# Building a binder for an S1 domain, one change at a time

The target is the S1 motif domain of exoribonuclease 2 from Vibrio vulnificus, an enzyme that degrades RNA. The binder is a minibinder, a small helical protein of 94 residues.

Target sequence: QTLFTGEIFDINRAGMRIRLLENGAAAFIPGSLIIDNKERIECNGDLGTVSIDKEVVYKLGDVLEVVLADVNQENRSLVAKPT

Starting binder sequence: MREEIRELFEERYSEEFLEDDAEELEYEDAESVLEELTNYVERNFPLSFENFLRELEGMSEEERRRRRRRRADIFFSMALWELSRRARRRRRSQ

Backbone model:
Amino acid sequence: QTLFTGEIFDINRAGMRIRLLENGAAAFIPGSLIIDNKERIECNGDLGTVSIDKEVVYKLGDVLEVVLADVNQENRSLVAKPT
Amino acid sequence: MREEIRELFEERYSEEFLEDDAEELEYEDAESVLEELTNYVERNFPLSFENFLRELEGMSEEERRRRRRRRADIFFSMALWELSRRARRRRRSQ
Repeated sequence: QTLFTGEIFDINRAGMRIRLLENGAAAFIPGSLIIDNKERIECNGDLGTVSIDKEVVYKLGDVLEVVLADVNQENRSLVAKPT
Repeated sequence: MREEIRELFEERYSEEFLEDDAEELEYEDAESVLEELTNYVERNFPLSFENFLRELEGMSEEERRRRRRRRADIFFSMALWELSRRARRRRRSQ
């Protein structure tokens, strides 16, 4: 799998959006691909943070390594997951 | 189609969860948010959703559940982006 570097530019209750530094493309990281337990994860758009067990693990502007998990050709969206 | 889309979201998101979105997005209640999420997918991705349902027919129960959770989160995020833009525009006009 090819590694990409993403910068978080948007956070909402469903997850976070990143911009891939290598090519400028946008990708979505669903909360379920961060941790598959919705009681343990909180994605807060007002604060611009993602927390696991009430500890902030990501925030707007953070950079992280990801792999592409899904490409939806019909709506041209990219899905990524943290490594 | 509408019923299946609605079920996708209902399976993933509780009424309590969506009530927070209703307040933030300035909708009357969680049902109104659910209706808008359903409208969004039906309007913008009807073929994508239909193809998604067909892909599930060949999968195990575990894989089917995982794919449905992922798809719900993808569509929810896309819809929420649009609904949030609408809410921000409404607030600025006040």

The target site mixes chemistries. F28 and L33 offer greasy surface, as does V79. Around them sit charged residues: D10, D36, D46 and D70 are acidic, while R13, R17 and K38 are basic. Small residues such as A14 and G15 line part of the surface, with polar N12 and N72 nearby.

The structures and the binding outcomes below all came from a structure prediction model; none was measured in a laboratory. Each trial altered the best design so far, called the incumbent.

## Trial 1: R to L at position 70, S to G at position 77

Both positions are on the binder's helix 4. The starting design had no reliably predicted placement on the target, so the old contacts of R70 and S77 can't be read. One change swapped a long positive side chain for a greasy one; the other removed a small polar side chain.

Predicted outcome for the pair: a large gain of affinity. The new design became the incumbent. L70 now lay against the target's L33, and G77 sat lightly beside N12, A14 and F28. Greasy contact at L33 probably helped, but the two changes can't be separated.

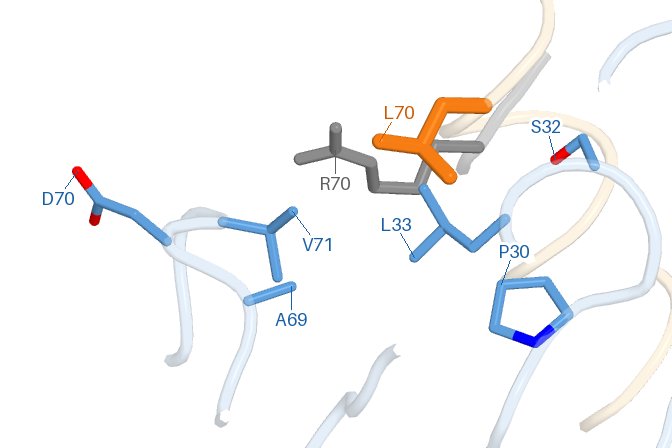
R to L at position 70, with the old side chain in gray, the new one in orange and target residues including L33 and D70 in blue. Here and below, any dashes link polar atoms that lie close in one sampled model; the discussion ignores those that don't recur across predictions.

## Trial 2: F to L at position 45, R to K at position 71, G to S at position 77

F45, on helix 3, lay against the target's N75. On helix 4, R71 lightly touched V71 and N72, and G77 sat near N12, A14 and F28. The changes trimmed an aromatic ring, exchanged one positive residue for another, and restored serine at 77.

This form of the binder was predicted to grip the target less tightly, so the incumbent stayed. L45 made only slight contact with E74 and N75, K71 moved near D70, and S77 pressed on F28. Binder residue I74 also lost its contact with the target's V71. The smaller side chain at 45 may have given up useful surface, though the trial doesn't isolate it.

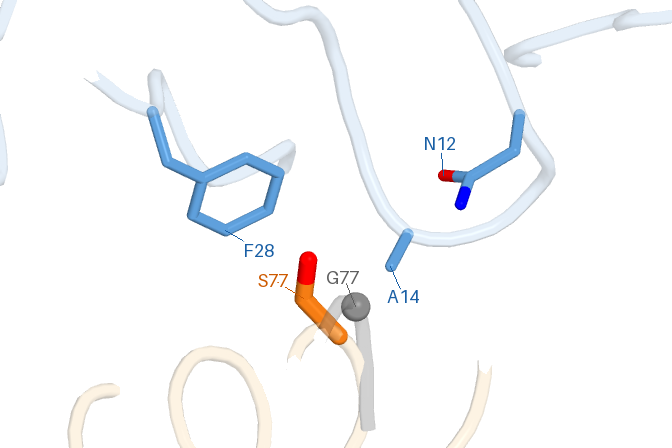
G to S at position 77, beside the target's N12, A14 and F28.

## Trial 3: D to K at position 73, G to A at position 77

D73, on helix 4, hydrogen-bonded to the target's S32. Lysine there reverses the charge. At 77, alanine adds a single methyl group where glycine sat close to N12, A14 and F28.

Once both changes were made, the binder was predicted to grip the target far more loosely than the incumbent did, and they were dropped. The model no longer settled on a placement, so there are no new contacts to interpret. Crowding at 77 is one possible cause, but the lysine at 73 could equally be to blame.

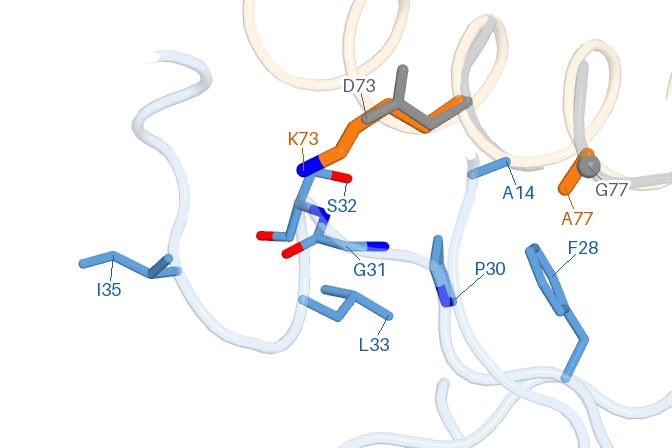
D to K at position 73 and G to A at position 77, laid onto the earlier design's pose near the target's A14, F28, S32 and L33.

## Trial 4: R to E at position 85

R85 is on helix 4 and had no steady contact with the target. Glutamate reverses its charge.

Adding this change was predicted to make binding no different, and the incumbent was kept. E85 also touched nothing steadily. Elsewhere, binder S48 gained a hydrogen bond to N72 and R71 a salt bridge with D70, while I74 lost its contact with V71. A residue facing away from the target would be expected to matter little.

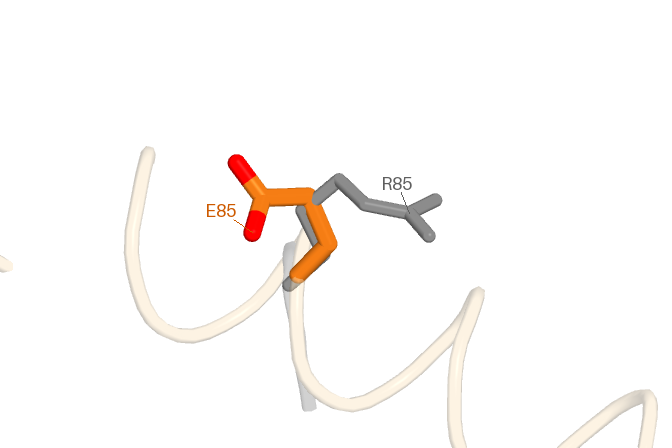
R to E at position 85, with no target residue close enough to be drawn.

## Trial 5: W to E at position 81

W81, on helix 4, lay against the target's D10, N12, R17 and F28 and hydrogen-bonded to D10. Glutamate replaces that broad aromatic ring with a smaller, negatively charged side chain.

Predicted outcome: a loss of affinity. The incumbent stood. E81 did form a salt bridge with R17, but the ring's wide contact was gone. The likely reading is that one charge pair didn't make up for the lost aromatic surface.

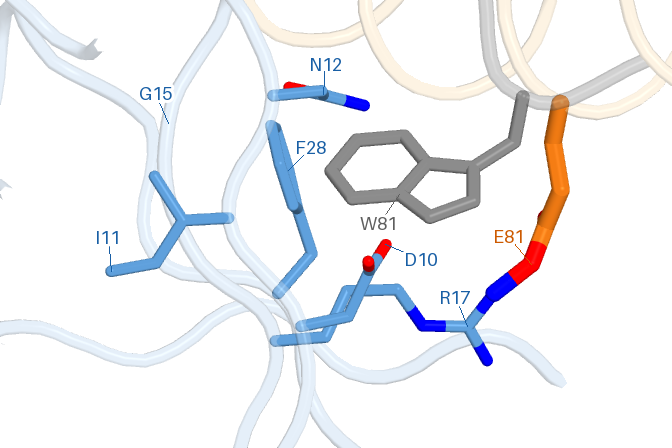
W to E at position 81, among the target's D10, N12, R17 and F28.

## Trial 6: D to R at position 73

This trial returned to D73 and its hydrogen bond to the target's S32, with glycine kept at 77. Arginine is longer than aspartate and carries the opposite charge.

The R73 form was predicted to grip the target far more tightly, and it became the incumbent. R73 formed a salt bridge with D36, hydrogen-bonded to the backbone of S32, and lay against S32, L33 and D36. The whole pose shifted: binder F17 and D20 gave up contacts with R13, E24 took up a place against R13, and F17's backbone bonded to K38. Pairing a positive side chain with D36 is a plausible reason for the gain. Lysine is positive too, but its trial also altered position 77, so it doesn't settle the matter.

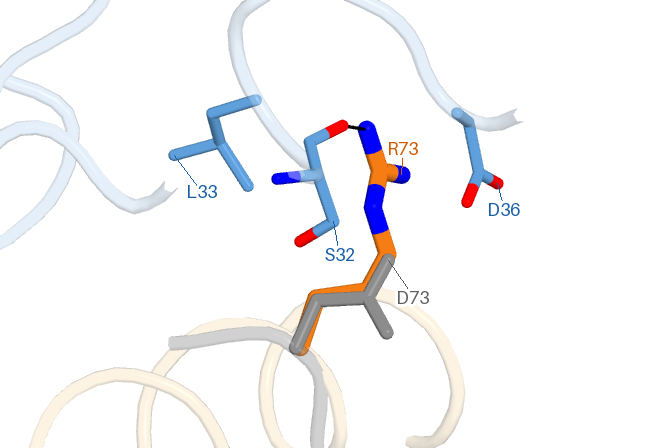
D to R at position 73, the old binder laid onto the new pose, with the target's S32, L33 and D36.

## Trial 7: F to E at position 45, S to A at position 48, R to K at position 71

On helix 3, F45 lay against the target's N72 and N75, and S48 lightly touched N72 and E74. R71, on helix 4, held a salt bridge with D70. The changes put an acid in place of a ring, removed a hydroxyl, and kept the positive charge at 71.

Once all three changes were made, the binder was predicted to grip the target more tightly than the incumbent did, so all three were carried forward. E45 now only grazed S77, and A48 had no steady contact. K71 kept the salt bridge with D70, and binder R67 gained one to the same residue. That added charge pairing may have helped, but the contacts don't show which change mattered.

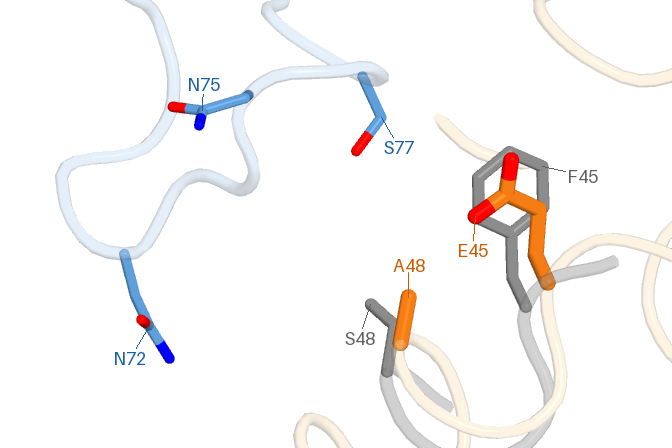
F to E at position 45 and S to A at position 48, near the target's N72, N75 and S77.

## Trial 8: L to P at position 47, N to S at position 51, R to E at position 68

L47 and N51 are on helix 3, R68 on helix 4. Only N51 was near the target, lightly touching E74. The changes brought in a proline, a shorter polar side chain and a reversed charge.

Adding the three was predicted to make binding far weaker, and the incumbent was unchanged. No dependable placement remained. Proline often disrupts helices, so damage to helix 3 is a reasonable suspicion, though the other two changes can't be cleared.

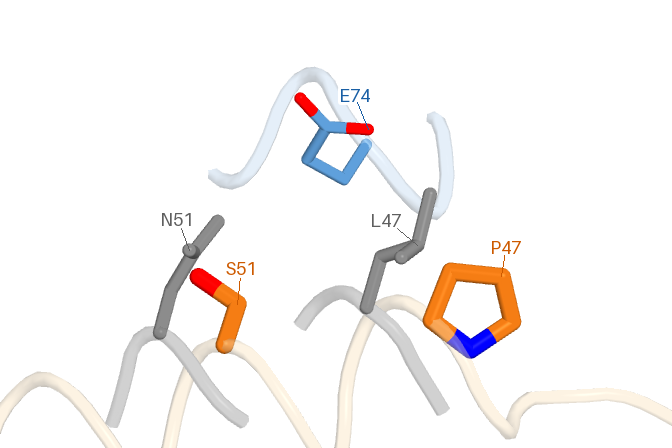
L to P at position 47 and N to S at position 51, with the target's E74.

## Trial 9: R to N at position 12, S to E at position 84, R to Y at position 88

R12, on helix 1, formed a salt bridge with the target's D36. On helix 4, S84 lay against N12, while R88 paired with D46 and hydrogen-bonded to the backbone of G45. Two positive charges were removed and one negative charge added.

Predicted outcome: a large loss of affinity. The changes were discarded. N12 and Y88 on the binder had no steady contacts. E84 gained a salt bridge with the target's R13, yet binder L25 lost its place against R13, and W81 its backbone hydrogen bond to the target's N12. Losing two charge pairs with acidic residues probably outweighed gaining one.

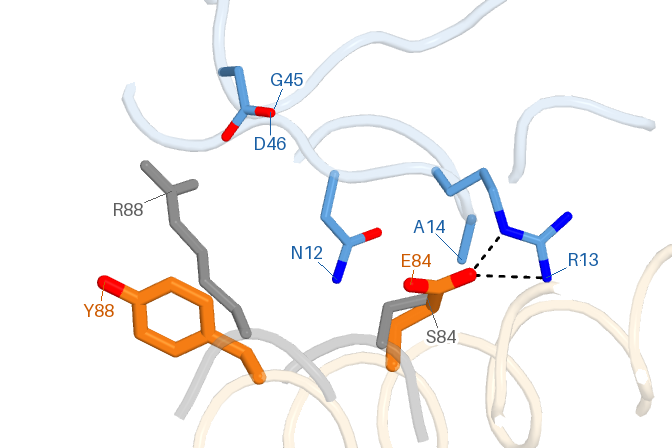
S to E at position 84 and R to Y at position 88, near the target's N12, R13, G45 and D46.

## Trial 10: E to A at position 28, S to D at position 84

E28 is in a loop and had no steady contact with the target. S84 lay against N12. Alanine removes a charge at 28; aspartate adds one at 84.

This form was predicted to grip the target far less tightly, and the incumbent remained. The placement was lost, and the earlier contacts don't explain why.

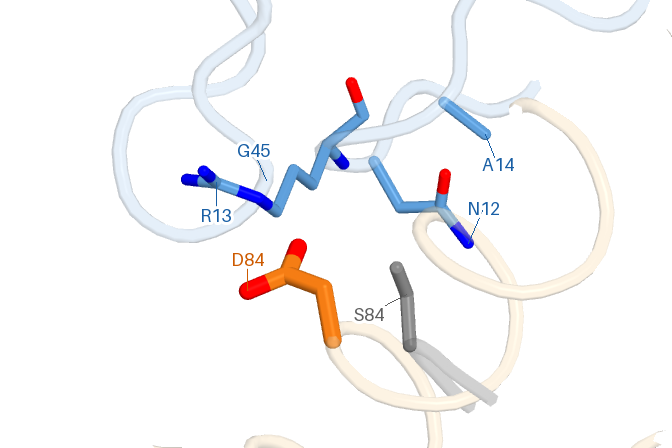
S to D at position 84, laid onto the earlier design's pose near the target's N12, R13, A14 and G45.

## Trial 11: L to W at position 25, I to W at position 74, R to S at position 88

L25, on helix 2, lay against the target's R13. I74, on helix 4, lay against V79, and R88 held its contacts with G45 and D46. Two greasy side chains became much bulkier, and a positive one became small and neutral.

Once these changes were made, the binder was predicted to grip the target far more loosely than the incumbent did. None was kept, and no clear placement emerged. Extra bulk at 25 and 74, or the missing charge at 88, could each be responsible.

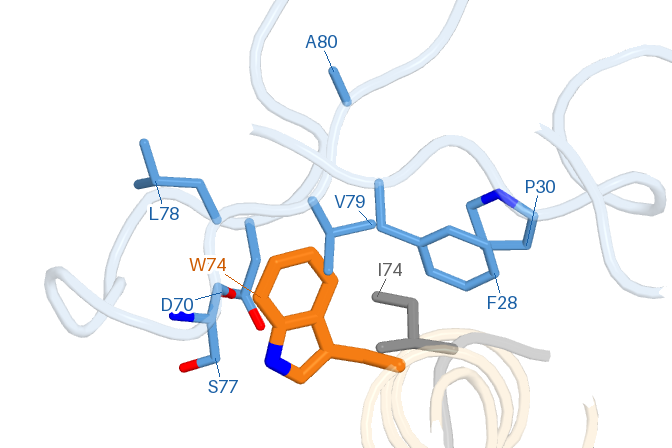
I to W at position 74, laid onto the earlier design's pose near the target's F28, D70 and V79.

## Trial 12: S to A at position 93

S93 is near the end of helix 4, without steady target contact. Alanine removes its hydroxyl.

Adding this change was predicted to make binding no different, and the incumbent was retained. A93 touched nothing steadily either. Small contacts appeared elsewhere, from binder E45 to N75 and from N51 to E74, without changing the outcome.

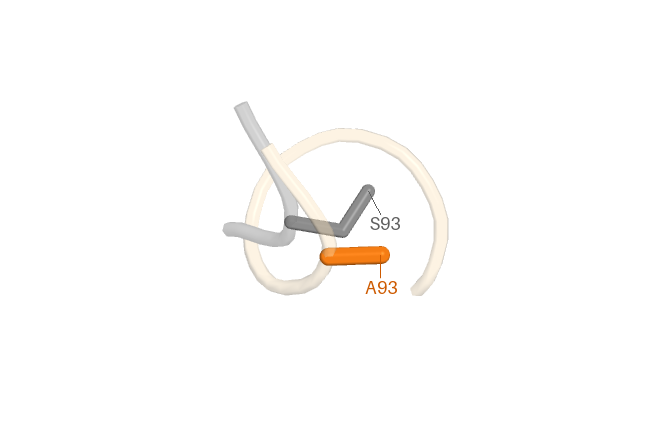
S to A at position 93, with no target residue close enough to be drawn.

## Trial 13: R to F at position 12, F to D at position 17, D to N at position 21

R12 paired with the target's D36. On helix 2, F17 lay against K38, with a backbone hydrogen bond to it, and D21 formed a salt bridge with R13. The changes removed one positive and one negative charge and turned a ring into an acid.

Predicted outcome: a large loss of affinity. The incumbent was untouched. No trustworthy placement survived. Losing the charges that faced D36 and R13 is a likely contributor, though the share of each change is unknown.

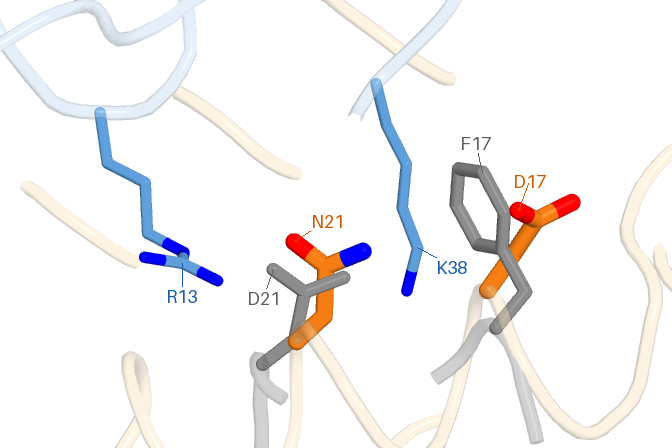
F to D at position 17 and D to N at position 21, laid onto the earlier design's pose near the target's R13 and K38.

## Trial 14: L to Y at position 25, E to A at position 55

L25 lay against the target's R13, and E55, on helix 3, hydrogen-bonded to N72. Tyrosine is larger and more polar than leucine; alanine can't make a side-chain hydrogen bond.

The changed binder was predicted to grip the target far less tightly, and the incumbent held. The model found no firm placement. The lost bond to N72 may have contributed, but so may the larger residue at 25.

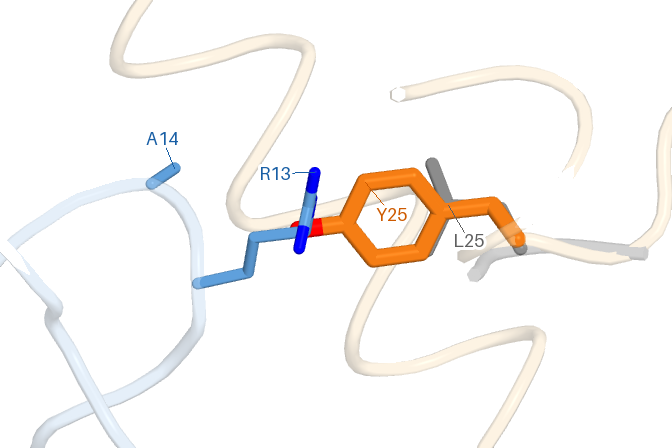
L to Y at position 25, laid onto the earlier design's pose near the target's R13 and A14.

## Trial 15: M to K at position 78

M78, on helix 4, lay against the target's F28. Lysine is of similar length but ends in a positive charge.

Once this change was made, the binder was predicted to grip the target far more loosely than the incumbent did, so methionine stayed. The placement disappeared with this single change. A charged group is probably a poor match for the greasy surface at F28.

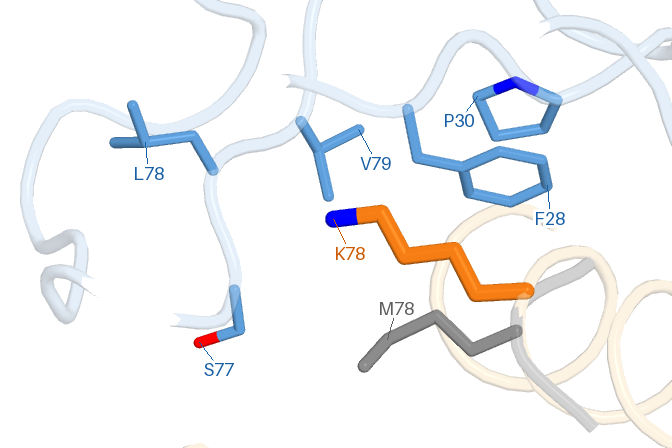
M to K at position 78, laid onto the earlier design's pose near the target's F28, P30 and V79.

## Trial 16: N to R at position 51, R to Y at position 73, L to W at position 80

N51 lightly touched the target's E74. R73 held its salt bridge with D36 and lay against S32 and L33. L80, on helix 4, lay against A14. The changes added a charge at 51, removed one at 73 and enlarged the side chain at 80.

Adding them was predicted to make binding far weaker, and the incumbent carried on. No convincing placement was left. Tyrosine can't replace arginine's charge opposite D36, a probable factor, but the bulk at 80 may also have counted.

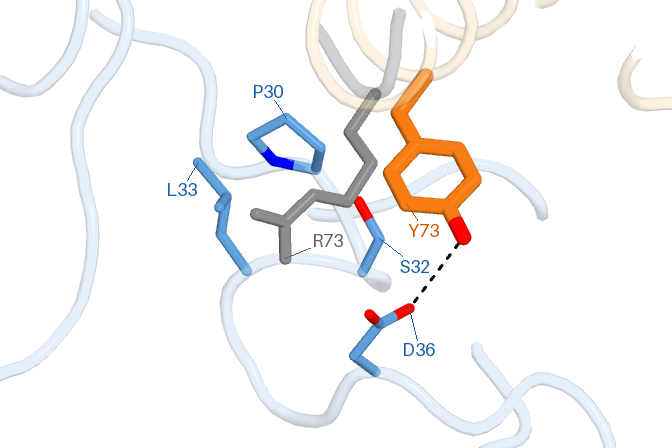
R to Y at position 73, near the target's S32, L33 and D36.

## Trial 17: F to D at position 17, D to E at position 20, R to N at position 73

F17 lay against the target's K38. D20 formed a salt bridge with K38 and a backbone hydrogen bond to R13. R73 was paired with D36. The changes replaced a ring with an acid, lengthened another acid, and removed a positive charge.

Predicted outcome: a large loss of affinity. The changes were rejected. The pose shifted: D17 lightly touched R13, and E20 had no steady contact. N73 hydrogen-bonded to S32 and to the backbone of A14, G31 and S32, but the salt bridges to D36 from both R73 and R12 were gone. Those new polar contacts probably didn't compensate for the lost charge pairing.

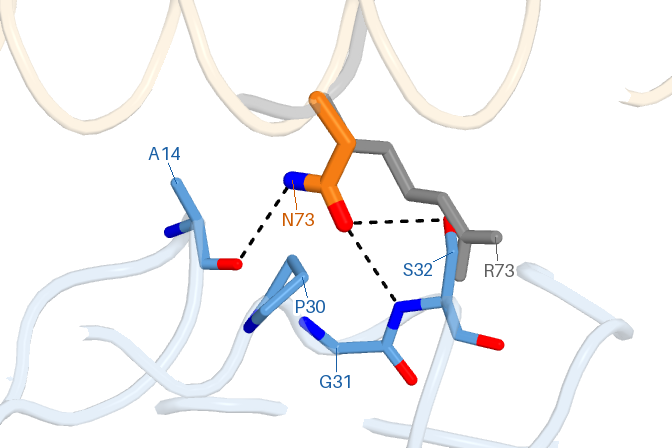
R to N at position 73, the old binder laid onto the new pose, with the target's A14, P30, G31 and S32.

## The overall best

The best design was the one formed in trial 7. Compared with the start, it carries L70, G77, R73, E45, A48 and K71, and it was predicted to bind far more tightly.

Final binder sequence: MREEIRELFEERYSEEFLEDDAEELEYEDAESVLEELTNYVERNEPLAFENFLRELEGMSEEERRRRRRLKARIFFGMALWELSRRARRRRRSQ

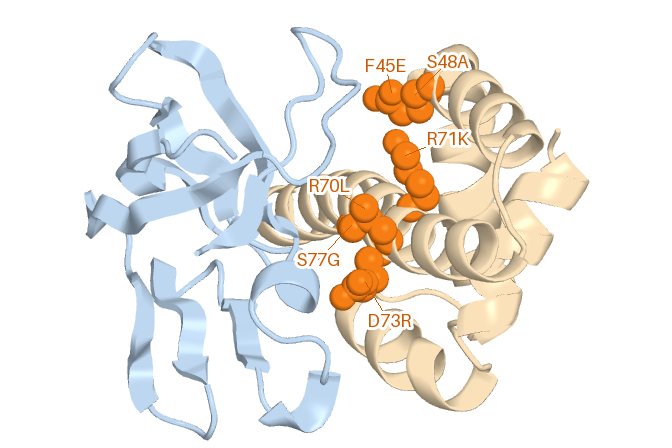
The whole final complex, with the target in pale blue, the binder in pale orange and the side chains that differ from the start as orange spheres.

## What this target wants from a binder

The predictions favor a greasy center on helix 4. W81 covers a patch from D10 to R17 together with F28, and M78 rests on F28. Single changes support both: an acid at 81 was predicted to weaken binding, and lysine at 78 to weaken it greatly. I74 against V79 and L80 against A14 extend this surface. Tryptophan at either position came with a poor prediction, but always alongside other changes.

Around that center, charges should answer charges. Arginine at 73 suits D36, and the single change from aspartate supports it strongly. Lysine, tyrosine and asparagine there all fared badly, each in company. R12 also pairs with D36, R88 with D46, and R67 and K71 with D70. On helix 2, D20 and D21 face the basic K38 and R13. Keeping these pairs looks prudent, though no trial isolated them.

Position 77 seems to favor glycine, close to N12, A14 and F28; serine and alanine both did worse, but never alone. Leucine at 25 and glutamate at 55 also look worth keeping, with the same caution. Proline within helix 3 is a risk. Positions 85 and 93, away from the target, tolerated the single changes tried there.

The broad lesson is to protect the greasy contacts first and match the charges around them. A new salt bridge, as at 81 or 84, was not enough when other contacts were lost.